# Editing a minibinder against a PilZ domain-containing protein

The target is a PilZ domain-containing protein from Thiotrichaceae.

Target sequence: MENEYPPRPPRKELLFYLNILDEKTHEPLGHLVNLSNEGMMIIITDKLSAFQKGQVKNVSLQLPDFDEFTKKFINLQVEIRWMKPDINPTLYRIGCYFVEINSDDLPIIKQVQDVLGF

Starting binder sequence: SILKKFERIGNYIFDKYVALFKKHKGDVEEFSKDFNENYEKLQKALKKYRDDQSDENLEELKKVFFKYQNKFIEIVEEVLQKEVKKEEKKKKQ

Predicted structure:
Amino acid sequence: MENEYPPRPPRKELLFYLNILDEKTHEPLGHLVNLSNEGMMIIITDKLSAFQKGQVKNVSLQLPDFDEFTKKFINLQVEIRWMKPDINPTLYRIGCYFVEINSDDLPIIKQVQDVLGF
Amino acid sequence: SILKKFERIGNYIFDKYVALFKKHKGDVEEFSKDFNENYEKLQKALKKYRDDQSDENLEELKKVFFKYQNKFIEIVEEVLQKEVKKEEKKKKQ
Repeated sequence: MENEYPPRPPRKELLFYLNILDEKTHEPLGHLVNLSNEGMMIIITDKLSAFQKGQVKNVSLQLPDFDEFTKKFINLQVEIRWMKPDINPTLYRIGCYFVEINSDDLPIIKQVQDVLGF
Repeated sequence: SILKKFERIGNYIFDKYVALFKKHKGDVEEFSKDFNENYEKLQKALKKYRDDQSDENLEELKKVFFKYQNKFIEIVEEVLQKEVKKEEKKKKQ
């Protein structure tokens, strides 16, 4: 795990990895594995060439089909902060900060942590 | 409780697997034995933790649970890769 900055708020590991999609194309990008109010980590199976440190991406987070969630998706703008291989060599981990979150969706980020987080 | 969270989400993953199997039977069937083995291991770890909520049993439950979830994600990714290849073949014809 590479981090150029002082410690950030702890991220919660998720018990269910949620889908992350490209907002415009709807192409599957990866799976959300942990998150905080300020950022998230995703895993991908594709090569790192699709991701670049400093890149800003518009993504959709697919919410679980639980009563706590009335929306099916929320849209997030994230900045790619780091990329590294997972312990599973077929996977890569991508660390992101939230650049923009709709203010109505911030409570949903907290709710994902509460419902799925460990 | 932490136990109920693991049970709820473990069941949710199982339901998603069943839905995936129904939709993509031909692509998923090869994984059924391995997925079911991971599910059975999860059920045993849940029972063990339910019976004795020690730190040791919780750590084992975590390991088994994340292996179970990782297996599900592998299956999802394999189905997606097969679907992409099918679309590429259609475009070349």

The structures and the effect of every edit are computed predictions, not measurements.

1. What does F65I, in the binder's third helix, do to the complex? It is predicted to destabilize it severely relative to the parent, meaning the best design so far. Binder F65 packs against L15 in a target loop, but the mutant cannot be placed on the target with any confidence. A branched isoleucine may be a poor substitute for a flat ring here.

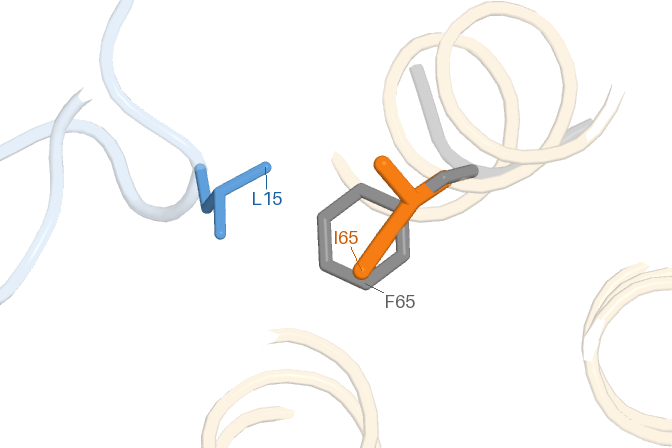
F65I beside target L15, with the old side chain in gray, the new one in orange and target residues in blue. Only one of the repeated predictions is pictured each time, with dashes for its possible hydrogen bonds; the text counts only contacts that most of the models share.

2. How does Q69F, in the same helix, fare? The mutant is a far poorer predicted binder. Binder Q69 hydrogen-bonds to the backbone of target L14, L15, F16 and Y17. Phenylalanine packs against the last three but cannot make those bonds, and binder E77 also loses its hydrogen bond to target T45. The added packing apparently cannot replace the amide's polar contacts.

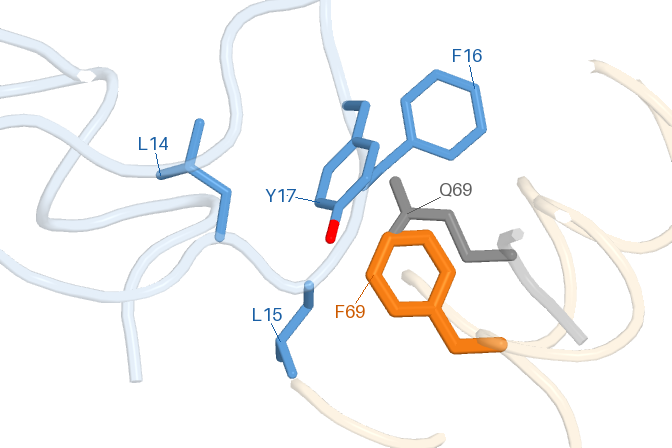
Q69F with target L14, L15, F16 and Y17.

3. What happens with L80R, farther along the third helix? This edit is expected to enhance affinity, and the mutant becomes the parent. The leucine only packs against target P28. Arginine keeps that contact and adds a hydrogen bond to target T45 and a salt bridge to target D46, probably because its long chain can pack while its charged tip reaches polar partners.

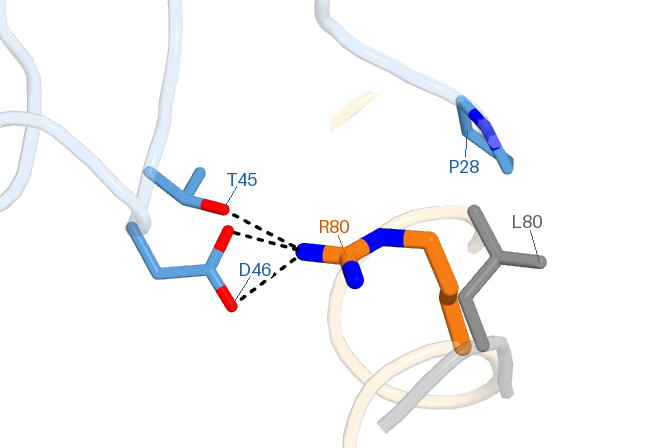
L80R with target P28, T45 and D46.

4. What is the effect of Q69W? The predicted effect is strongly negative, so Q69 stays. The glutamine's bonds to the backbone of target L14 through Y17 give way to a model too uncertain to read contacts from. Tryptophan is plausibly too bulky and rigid to fit against this loop.

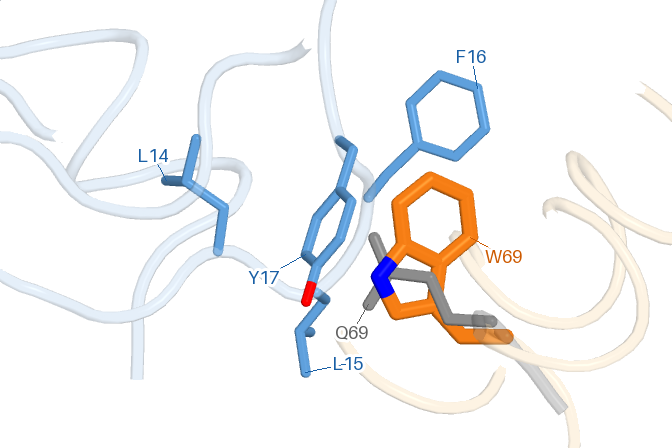
Q69W with target L14, L15, F16 and Y17.

5. How do K62A/I73D, both in the third helix, act together? The pair is expected to hurt and is dropped. Binder A62 still packs against target F118, as the lysine does. Binder I73 lies against target Y17 and H31, whereas aspartate keeps only Y17, and binder Q69 loses its bonds to the backbone of target F16 and Y17. A charge may sit badly against these rings, though neither edit is tested alone.

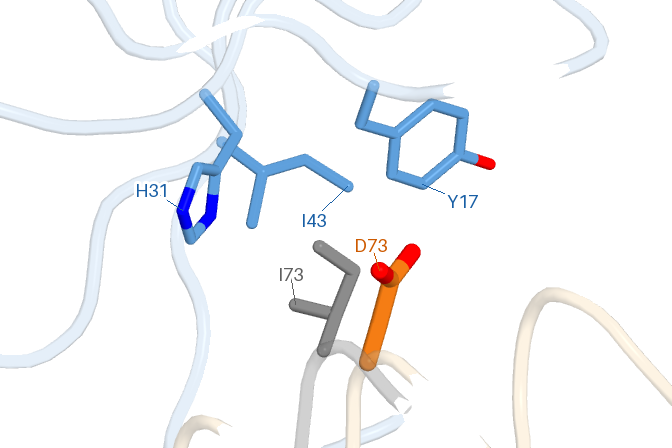
I73D with target Y17, H31 and I43.

6. Where does V76A/R80V leave the design? It gives a poorer predicted binder than the parent. Binder V76 only grazes target H31, and alanine has no lasting contact. Valine at binder position 80 gives up all the arginine's contacts with target P28, T45 and D46. That loss is the likelier cause, given the L80R result, but the two edits are not separated.

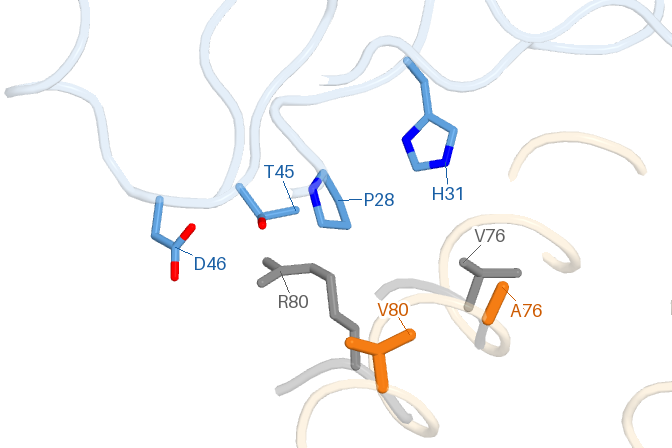
V76A/R80V with target P28, H31, T45 and D46.

7. What does Q69R do? It is expected to reduce affinity sharply. Arginine forms a salt bridge with target E13 and a hydrogen bond with target Y17, but of the glutamine's backbone bonds it keeps only the one to target L14. Binder R80 also loses its packing on target P28. A new charge pair seems to be worth less than the amide's close fit to the backbone.

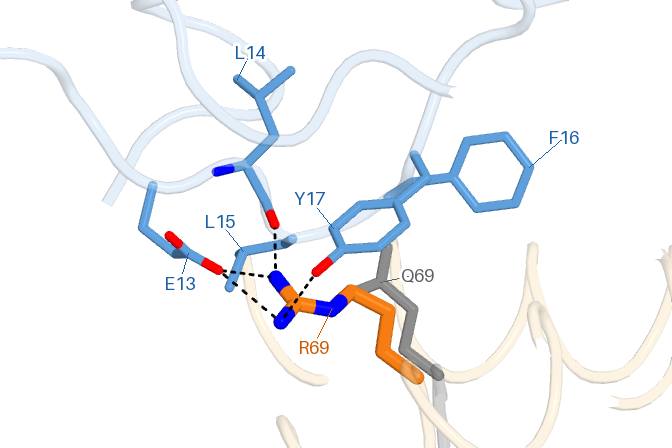
Q69R with target E13, L14, L15, F16 and Y17.

8. How does the complex respond to K5Y, in the binder's first helix? The edit is predicted to destabilize it greatly. Binder K5 packs against target L15 and hydrogen-bonds to the backbone of target D114 and G117, at the end of a helix. Tyrosine merely brushes target L15, D114 and V115, and the binder shifts position. The lysine probably serves as an anchor, since a positive charge suits the exposed carbonyls at a helix's C-terminal end.

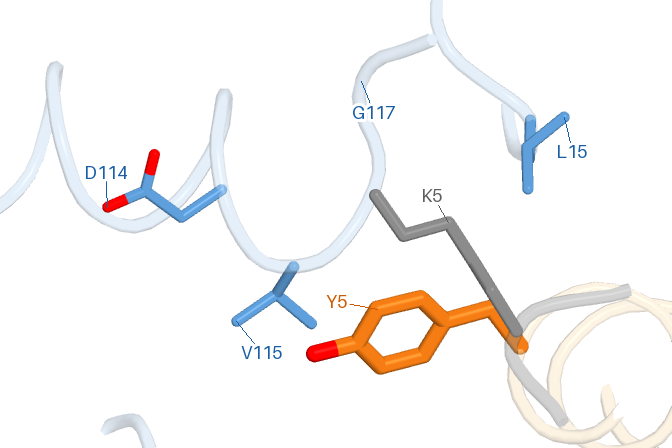
K5Y with target L15, D114, V115 and G117.

9. What comes of K25P, in a binder loop? The predicted effect is neutral, and the parent is retained. Neither residue makes steady contact with the target, and the loop appears to tolerate proline's restricted backbone.

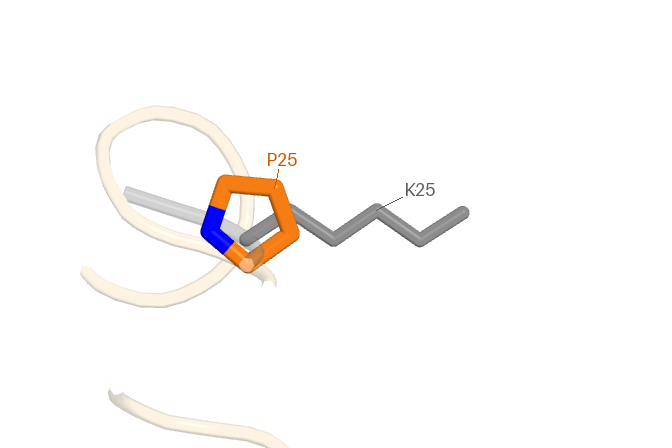
K25P, with no target residue near enough to be drawn.

10. What does I2T change, at the start of the first helix? The mutant is a better predicted binder and takes over as the parent. Binder I2 has only a glancing contact with target F118 in the preceding design, while threonine packs against it, and binder L58 now does too. The smaller side chain may let this terminal ring settle between the binder's first and third helices.

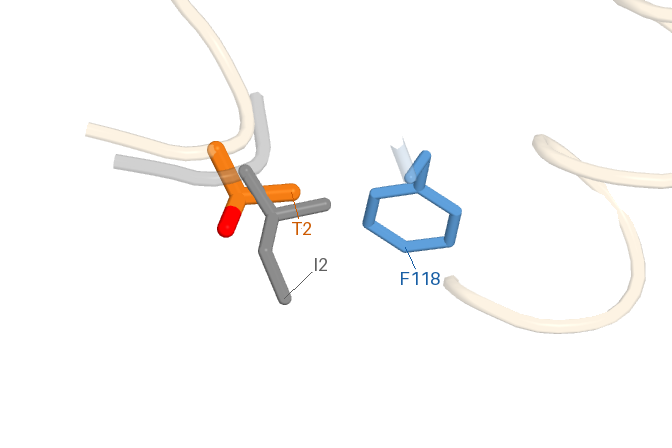
I2T with target F118.

11. How does Q69R behave now that the parent carries T2? It is again expected to hurt, plainly though less severely than before. Arginine once more pairs with target E13 and bonds to target Y17, while keeping only the backbone bond to target L14. Binder I73 also loses contact with target H31. Glutamine stays, its hold on the loop backbone apparently hard to replace.

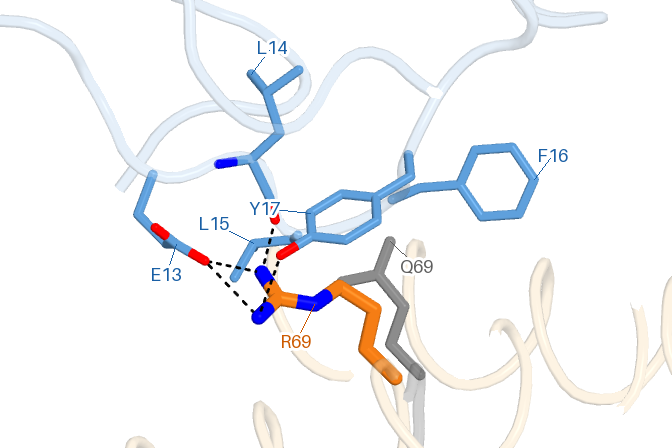
Q69R with target E13, L14, L15, F16 and Y17.

12. What follows from I13M, in the first helix? The predicted effect is negative. Both side chains pack against target F16, but in the mutant binder Q69 loses its packing on target L15 and F16 and its bond to the F16 backbone, while gaining a bond to target Y17. The longer methionine may nudge the loop out of its fit with the glutamine.

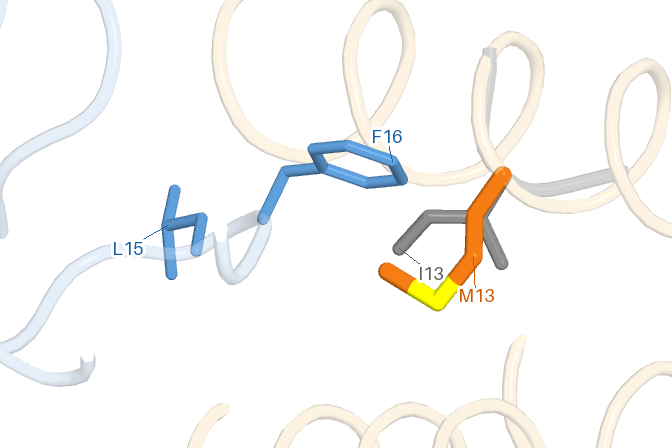
I13M with target L15 and F16.

13. What is the result of F72L, in the third helix? Predicted affinity is essentially unchanged, and the edit is not kept. Binder F72 packs against target F16, which leucine hardly reaches, and binder Q69 loses its packing on target L15. This ring contact seems dispensable, perhaps because other binder residues also surround target F16.

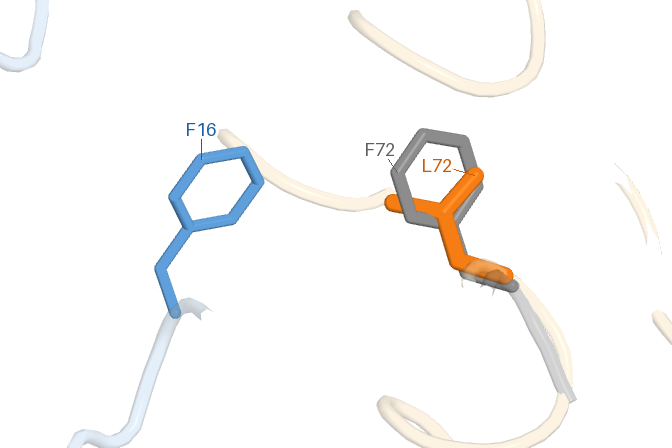
F72L with target F16.

14. How does I9Y, in the first helix, compare with the parent? It is a poorer predicted binder. Binder I9 sits among target L15, F16 and L116. Tyrosine trades target F16 for target F66 and bonds to the backbone of target V115. Meanwhile binder R8 loses its salt bridge to target E68, and binder Y12 loses its packing on target P64 and its bond to the backbone of target D65. The larger ring probably displaces these neighboring contacts.

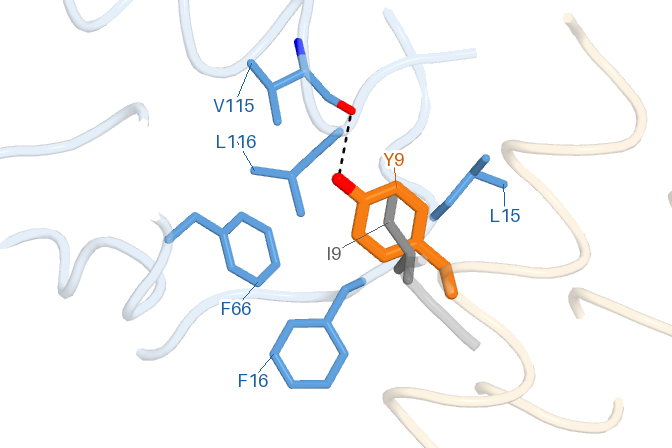
I9Y with target L15, F16, F66, V115 and L116.

15. What do F21A/F65H do together? They are predicted to stabilize the complex, and both pass into the new parent. Binder position 21, in the first helix, has no steady target contact either way. Binder H65 packs against target L15, as phenylalanine does, and adds a hydrogen bond to its backbone, although binder Q69 stops packing on it. Unlike isoleucine, histidine preserves a flat ring, which may explain the contrast with F65I. Without single mutants, however, neither edit can take the credit.

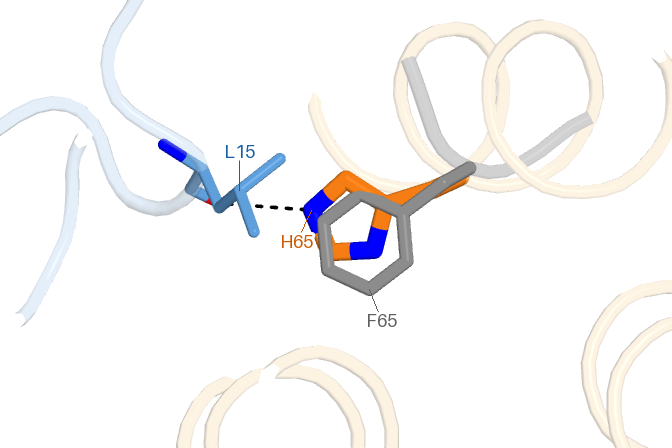
F65H with target L15.

16. What about K67A, in the third helix? It is expected to make little difference, so the parent stands. Neither lysine nor alanine stays in contact with the target, which suggests that the charge here contributes little to the interface.

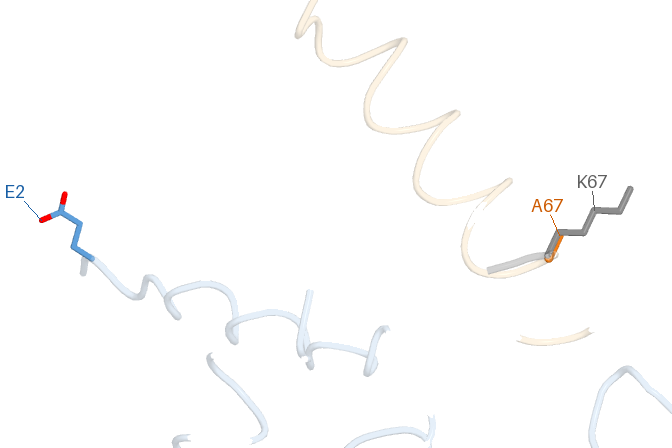
K67A with target E2.

17. What effect does Q81R have, next to binder R80? The mutant is a comparable predicted binder and is not adopted. The glutamine skims target T45 and D46, while arginine skims target T90 and forms no salt bridge. Binder K5 also loses its packing on target V115. This position is probably too peripheral to matter much.

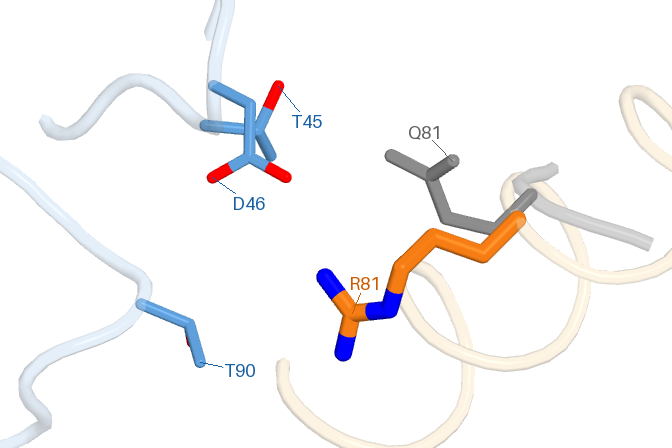
Q81R with target T45, D46 and T90.

18. How does E77N, in the third helix, turn out? It is expected to leave affinity about the same, and E77 is retained. The glutamate hydrogen-bonds to target H31 and T45, whereas the shorter asparagine only packs against T45, and binder K5 again loses contact with target V115. The lost bonds may count for little because water can satisfy such polar groups.

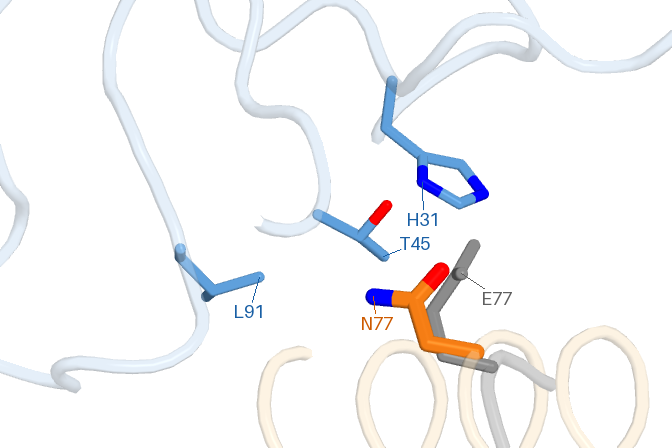
E77N with target H31, T45 and L91.

The best design overall carries I2T/F21A/F65H/L80R. It is a far better predicted binder than the starting design, and its interface is modelled with confidence.

Final binder sequence: STLKKFERIGNYIFDKYVALAKKHKGDVEEFSKDFNENYEKLQKALKKYRDDQSDENLEELKKVHFKYQNKFIEIVEEVRQKEVKKEEKKKKQ

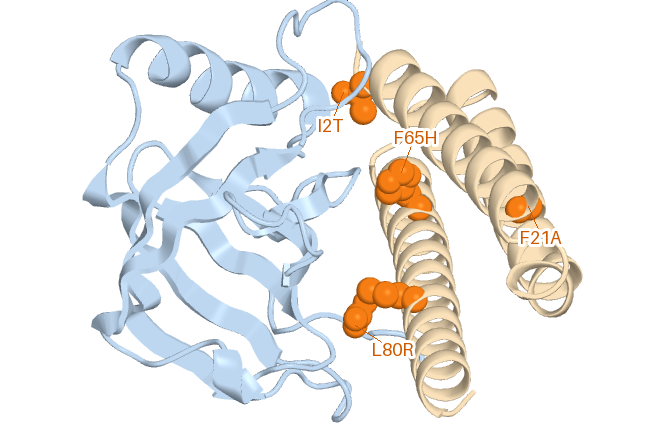
The final complex, with the target in pale blue, the binder in pale orange and the side chains that differ from the start as orange spheres.

The predictions favor a binder that grips the target's L14 to Y17 loop by both its backbone and its side chains. Glutamine at binder position 69 supplies the backbone bonds, and phenylalanine, tryptophan and arginine all fare worse. Binder position 65 appears to need a flat ring against target L15, with histidine offering an extra hydrogen bond and isoleucine best avoided. Binder positions 9 and 13 favor compact hydrophobic side chains against target F16, with isoleucine preferred to tyrosine and methionine, respectively.

Around this center, the models favor lysine over tyrosine at binder position 5 for the backbone of target D114 and G117, a small threonine at position 2 beside target F118, and a long, positive arginine at position 80 for target P28, T45 and D46. More tentatively, binder position 73 should stay hydrophobic against target Y17 and H31. The substitutions tried at binder positions 25, 67, 72, 77 and 81 have little predicted effect. Above all, the predictions argue against adding bulk or charge at the cost of existing hydrogen bonds to the target's backbone.